A tryptophan, set between a proline and a histidine in a loop near several acidic residues, marks this site on a Rieske domain-containing protein from Percomorphaceae. The binder is a 72-residue helical minibinder. All structures and binding effects here are computed estimates, which only experiments could confirm.

Target: MASSSGDGEETTEETAEGTAEGGSWSLIGPAAGLSSRRCRLMYSPLGSASDVCLFYVKGEFFAMDARCSHSGGPLCDGDIEEADGVLQVFCPWHDYDFDLRTGKSGTSLQQQVYEVKLEDGDVYVKHASRLSLEPFPTEEKKKKKS

Starting binder: SRRERIRLLRKYLQAIRHKAKRLARLIRMYREVLRDRRSSRANRIDYAVSIRKLAIELIENIILAIAVRRAL

Modelled complex:
């Protein structure tokens, strides 16, 4: 006799991620507006280590962790180059390169990349947390007094 | 073929331009790190290593460009 819990659990989801899953889609904005820059920072409420770059290069969007896996350099400030059909970003601190599509490096380093989709003219990114083009507020800033 | 050699030369010249730009940026950042008394020894070494690696790559592309140019 199989006694399995019925549906209707809800998974106790300790995260906003619907793991059923593998991450949640965040609406970032209209593609027409987002395509005006080669890179934008998307903020995560989990902290700056979880922020994500949204690149727009050659008509295509890419998403990858914003901080270089070597020492945390800001990939959104990196040069983007193409060689032999491969698009790469170079970290402006120590010049490590990462393939925009795969996150793969010419070294043993790997940068996490994320799925991006366009639906009805809007860009969505799949990530463990919600992503936003605006920074999330912190409590310390609210207490500043002159 | 000559066509392929011209294509290779253009590829090496483009790589030289890109690497020189990135090397100049690395050197500027390294100078700032060296002036900052708070910077760690490890970070100073990381910049020096990256500058050396990129400079070697730049020189290699220059040598290759010269070799291909001579074969035209």
């Amino acid at each position: 006799m199989a006694s399995s819990s019925g549906d209707g659990e809800e998974t106790t989801e300790e995260t906003a991620e619907g793991t059923a899953e593998g991450g949640s889609w965040s609406l970032i904005g209209p593609a027409a507006g987002l395509s005006s820059r080669r890179c934008r920072l998307m903020y995560s409420p989990l902290g700056s280590a979880s922020d994500v770059c949204l690149f727009y290069v050659k008509g295509e969007f890419f998403a990858m962790d914003a901080r270089c896996s070597h020492s945390g350099g800001p990939l959104c400030d990196g040069d983007i180059e193409e060689a032999d059909g491969v698009l790469q970003v170079f970290c402006p601190w120590h010049d490590y390169d990462f393939d925009l599509r795969t996150g793969k490096s010419g070294t043993s380093l790997q940068q996490q990349v994320y799925e991006v989709k366009l639906e009805d003219g809007d860009v969505y990114v799949k990530h463990a947390s919600r992503l936003s083009l605006e920074p999330f507020p912190t409590e310390e800033k609210k207490k500043k007094k002159s | 073929s000559r066509r392929e050699r011209i294509r290779l030369l253009r590829k090496y010249l483009q790589a030289i331009r890109h690497k020189a730009k990135r090397l100049a940026r690395l050197i500027r950042m390294y100078r700032e790190v060296l002036r900052d008394r708070r910077s760690s020894r490890a970070n100073r070494i990381d910049y020096a290593v990256s500058i050396r690696k990129l400079a070697i790559e730049l020189i290699e592309n220059i040598i290759l460009a010269i070799a291909v140019r001579r074969a035209l």

The binder's first helix lies along target D79, E81 and P92, and its second meets target W93 and H94. Each variant mutates the baseline, the best binder up to that point, and is compared with it.

## Variant 1: Y47→R

Computationally, the binder carrying Y47→R binds far better than the starting design. Arginine rests against target W93 and H94, as tyrosine did, and its flat, charged tip may suit those rings. Binder K21 and R25 settle against target D79, and L26 against P92, while binder N43 and D46 lose contacts with H94 and R22 eases away from D95. This becomes the baseline.

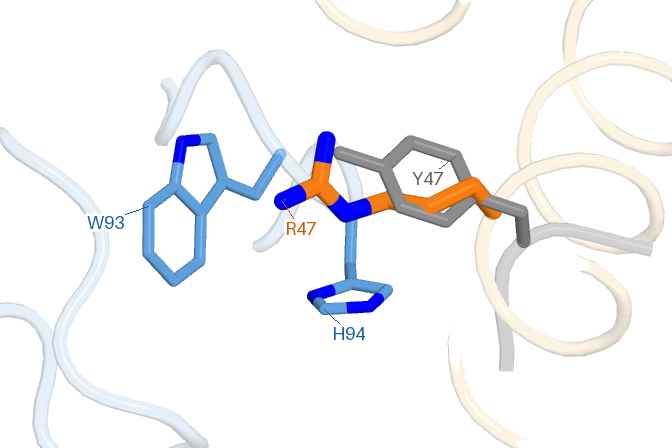
Y47→R beside target W93 and H94, with the old side chain gray, the new one orange and target residues blue. Only one of the repeated predictions is pictured each time, with dashes for its possible hydrogen bonds; only those that persist from model to model count as bonds in the text.

## Variant 2: R22→K, L26→Y, S50→K

With R22→K, L26→Y and S50→K, the binder is predicted to bind much less strongly. In the baseline, R22 forms salt bridges with target E81 and D95, L26 lies against P92 and D95, and S50 touches H94. The variant has no reliable placement, and the cost cannot be divided among its mutations.

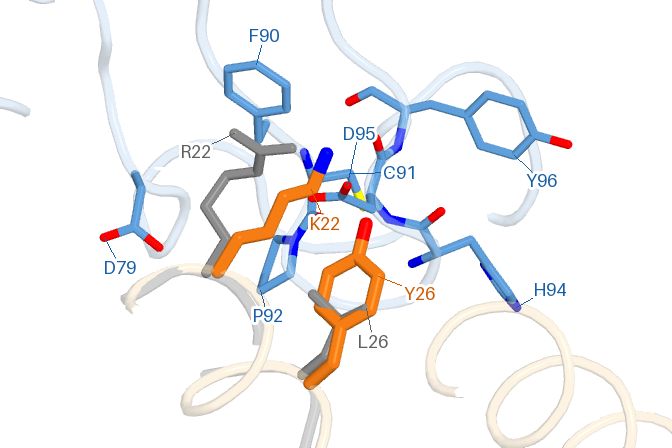
R22→K and L26→Y overlaid on the earlier pose, near target D79, F90, P92 and D95.

## Variant 3: K21→I, R22→Q, L54→N

The binder is altered by K21→I, R22→Q and L54→N. Its modelled grip loosens sharply, leaving its position uncertain. L54 only grazed target D95, but K21 and R22 paired with target D79, E81 and D95, so losing their positive charges is a plausible cause.

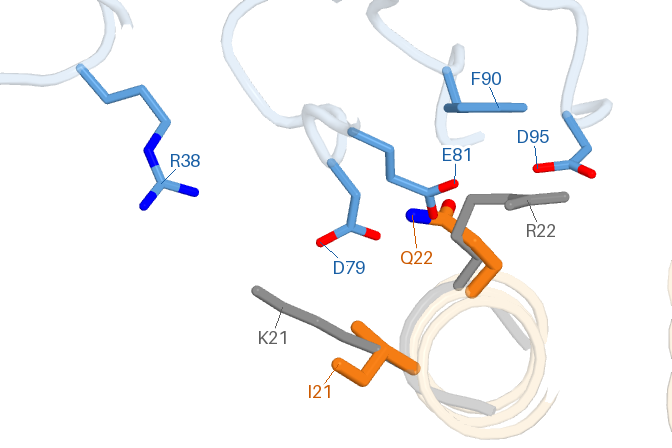
R22→Q and K21→I overlaid on the earlier pose, near target R38, D79, E81 and D95.

## Variant 4: R25→N, R47→Y, L54→K

Predicted affinity following R25→N, R47→Y and L54→K turns out far lower. The binder sits differently. Position 25 trades target D77, D79 and P92 for a hydrogen bond to E81, position 47 leaves W93 and H94 for R38, and position 54 brushes D79 instead of D95.

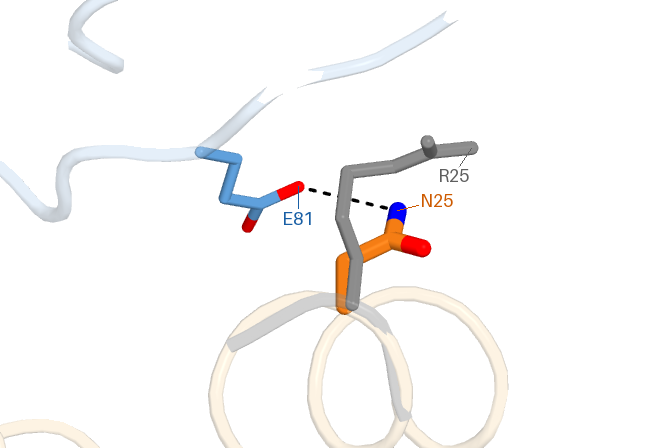
R25→N near target E81, with the old binder overlaid on the new pose.

## Variant 5: K21→R

K21→R in the binder leaves computed binding about as it is. Arginine keeps the salt bridge to target D79, suggesting that either positive side chain serves. Lysine's closeness to the like-charged target R38 is gone, without evident benefit. The baseline retains K21.

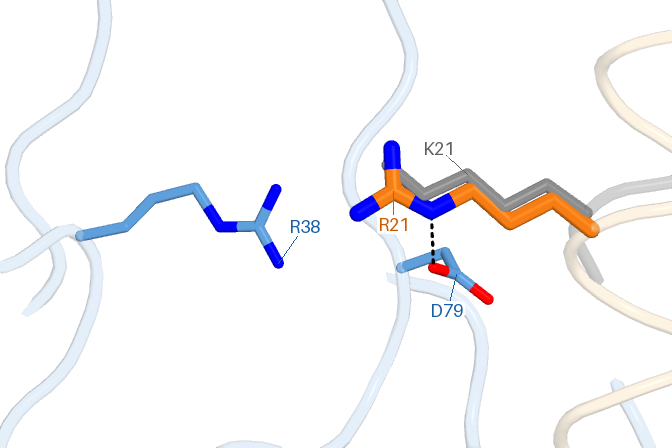
K21→R beside target R38 and D79.

## Variant 6: H18→R, K21→R, R47→Y

Judged against the baseline, the H18→R, K21→R, R47→Y variant has a far looser predicted hold. No dependable arrangement emerges. K21→R was harmless alone, so suspicion falls on replacing H18, beside target E81, and especially on restoring the starting tyrosine at target W93 and H94.

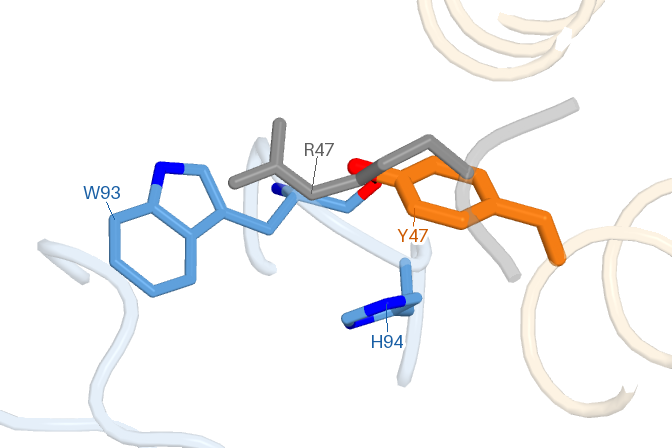
R47→Y beside target W93 and H94.

## Variant 7: R52→I

Computationally, the binder carrying R52→I binds comparably to the baseline. Neither side chain makes lasting contact with the target, which probably explains the indifference, although binder R22 does nestle against target D95 again. The mutation is not kept.

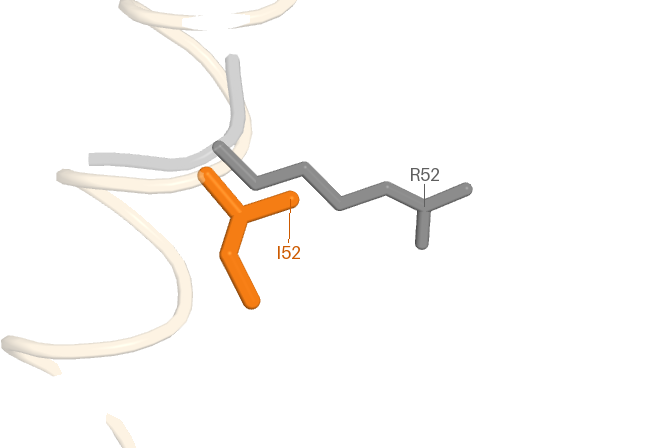
R52→I, with no target residue close enough to be drawn.

## Variant 8: K21→S, L26→Y, M29→V

Given K21→S, L26→Y and M29→V, the binder is expected to bind much more weakly. Its placement is unresolved. Serine cannot replace K21's salt bridge to target D79, tyrosine may crowd P92 and D95, and valine has less reach than M29 toward D77, P92 and W93. Any of these could contribute.

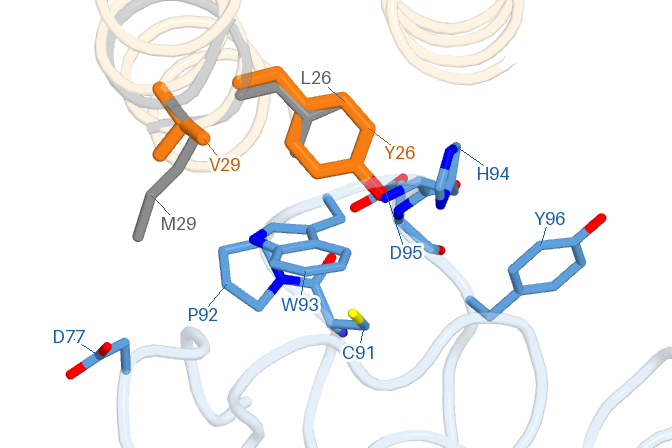
L26→Y and M29→V overlaid on the earlier pose, near target D77, P92, W93 and D95.

## Variant 9: R47→V

The binder is altered by R47→V. Its predicted grip is greatly loosened. Valine only skims target W93 and H94 and seems too short to cover them. Binder N43 and S50 gain hydrogen bonds to H94, but K21 draws back from target D79, and R25 and L26 from P92.

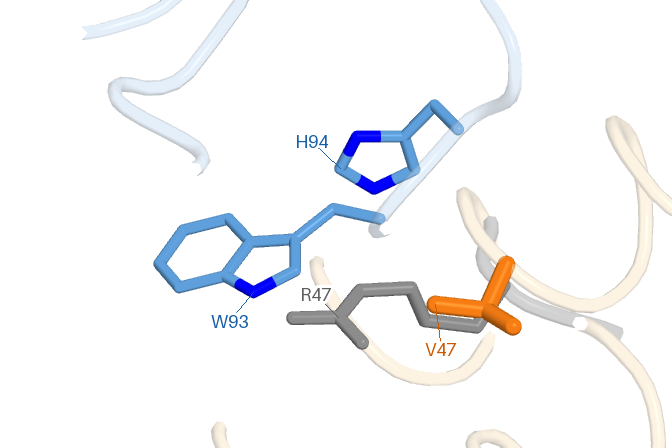
R47→V beside target W93 and H94.

## Variant 10: R25→L

Computed affinity following R25→L drops steeply. R25 formed a salt bridge with target D79, hydrogen-bonded to the D77 backbone and leaned on P92. Leucine can make neither polar interaction, which likely explains why the variant finds no convincing position.

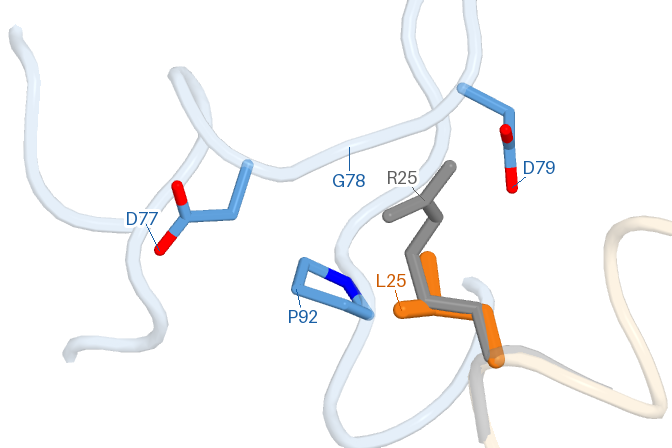
R25→L overlaid on the earlier pose, near target D77, G78, D79 and P92.

## Variant 11: R22→K

R22→K in the binder greatly weakens predicted binding. Although the charge is preserved, the binder cannot be placed with confidence. Arginine's broad tip presumably bridges target E81 and D95 while lying against F90 and D79 in a way that lysine's single amino group cannot. This mutation could by itself account for variant 2.

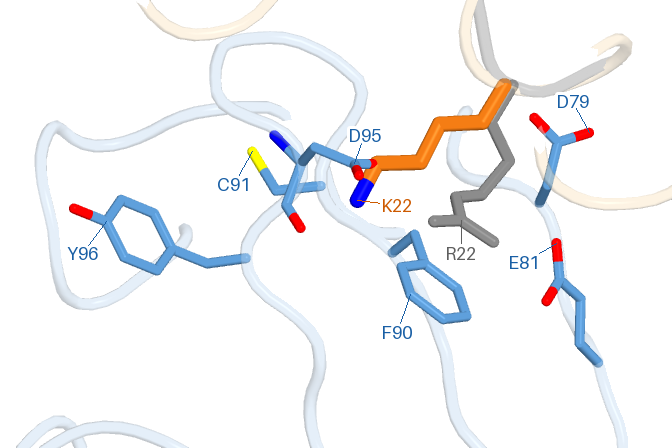
R22→K overlaid on the earlier pose, near target D79, E81, F90 and D95.

## Variant 12: M29→F, R47→A, L54→M

Against the baseline, the M29→F, R47→A, L54→M variant's modelled hold is far looser. No trustworthy complex results. M29 met target D77, P92 and W93, and L54 was marginal at D95. Given the valine result, shrinking R47 away from target W93 and H94 is a likely cause, though it is not isolated here.

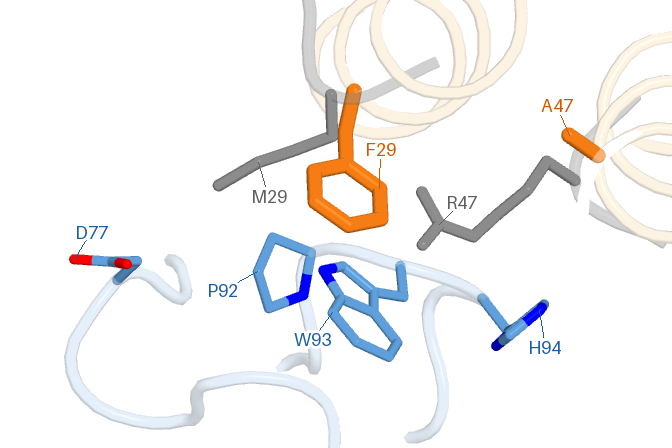
M29→F and R47→A overlaid on the earlier pose, near target D77, P92, W93 and H94.

## Variant 13: H18→S, L26→F, S50→D

Computationally, the binder carrying H18→S, L26→F and S50→D binds far worse, with no well-defined position. The original residues touched target E81, P92 and D95, and H94, respectively. A ring at 26 may be too bulky, and aspartate at 50 adds negative charge near an acidic surface.

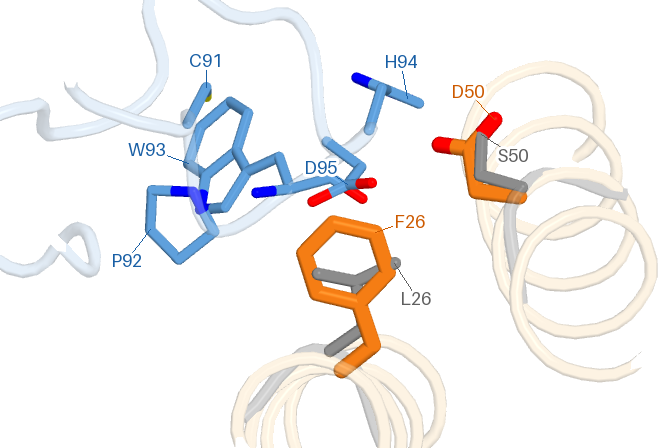
L26→F and S50→D overlaid on the earlier pose, near target P92, W93, H94 and D95.

## Variant 14: H18→N, R25→K, M29→F

With H18→N, R25→K and M29→F, the binder is predicted to bind more strongly. N18 still touches target E81, and K25 preserves the D79 salt bridge, the D77 backbone hydrogen bond and the P92 contact. F29 keeps methionine's partners and also reaches target P74. Aromatic rings often fit well against prolines, but no mutation can be credited alone. All three enter the baseline.

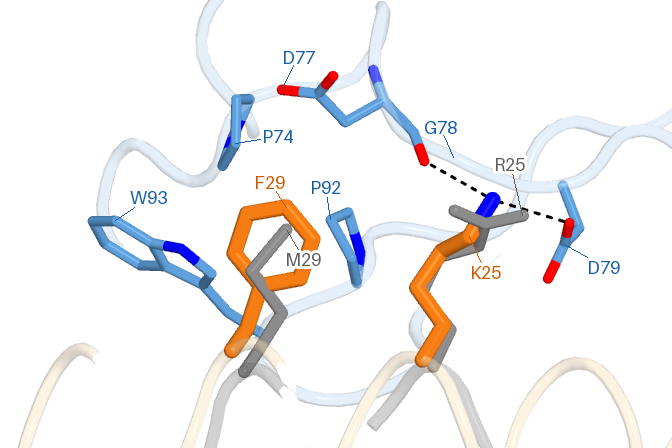
R25→K and M29→F beside target P74, D77, D79, P92 and W93.

## Variant 15: R47→F

The binder is altered by R47→F. Its computed grip stays about the same. Phenylalanine also lies against target W93 and H94, while binder N43 regains its hydrogen bond to H94 and D46 touches target H70 and H94. A broad, flat group thus seems to matter more here than charge. The baseline keeps R47.

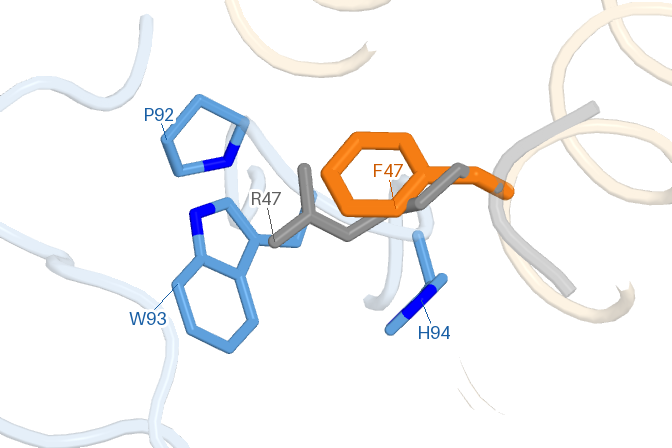
R47→F beside target P92, W93 and H94.

## Variant 16: R47→Y

Predicted affinity following R47→Y turns out far lower, and the binder's placement becomes unreliable. Tyrosine differs from the tolerated phenylalanine only by a hydroxyl, which may be hard to accommodate near target W93 and H94. The contacts do not show why.

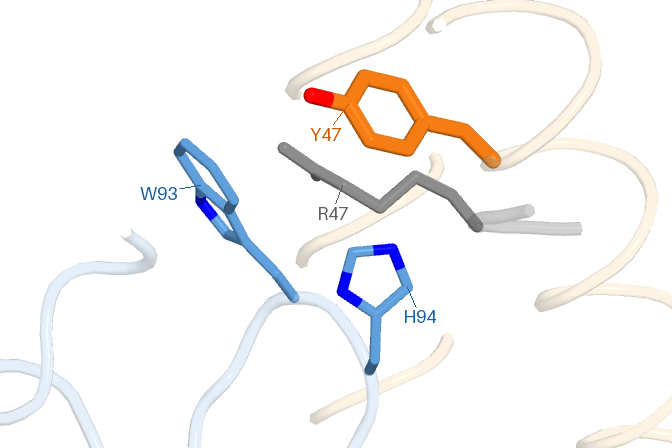
R47→Y overlaid on the earlier pose, near target W93 and H94.

## Variant 17: R22→L, K25→S, R47→S

Together, R22→L, K25→S and R47→S severely weaken modelled binding. The side chains that formed salt bridges with target D79, E81 and D95 are gone, as is the one covering W93 and H94. No credible arrangement remains, consistent with the earlier single mutations at these positions.

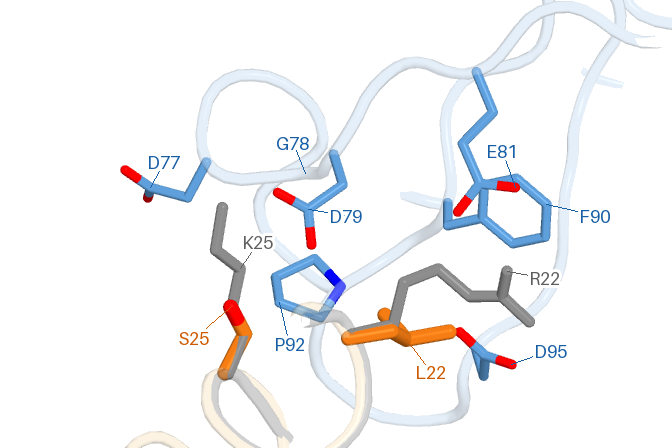
R22→L and K25→S overlaid on the earlier pose, near target D77, D79, E81 and D95.

## What the target wants

The best design is variant 14, carrying H18→N, R25→K, M29→F and Y47→R. It has a confidently modelled interface and is predicted to bind far better than the start.

Final binder: SRRERIRLLRKYLQAIRNKAKRLAKLIRFYREVLRDRRSSRANRIDRAVSIRKLAIELIENIILAIAVRRAL

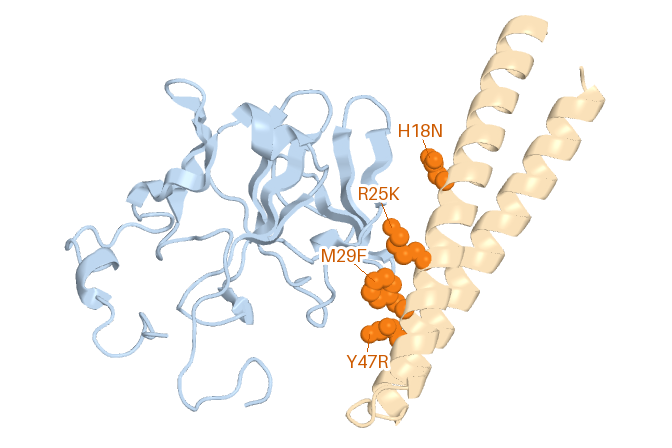
The final complex, with the target pale blue, the binder pale orange and side chains that differ from the start as orange spheres.

The predictions favor positive side chains on the first helix, facing target D79, E81 and D95. Binder position 22 wants arginine, and even lysine is a poor substitute. Positions 21 and 25 appear to accept lysine or arginine, whereas leucine at 25 is costly.

At the target's proline and tryptophan loop, the favored design places L26 against P92 and F29 against P74, P92 and W93. Position 47 wants arginine or phenylalanine over target W93 and H94; avoid tyrosine and short side chains there. Aromatic residues at 26 and charged ones at 50 appear only in poorly scoring combinations, so the case against them is less certain.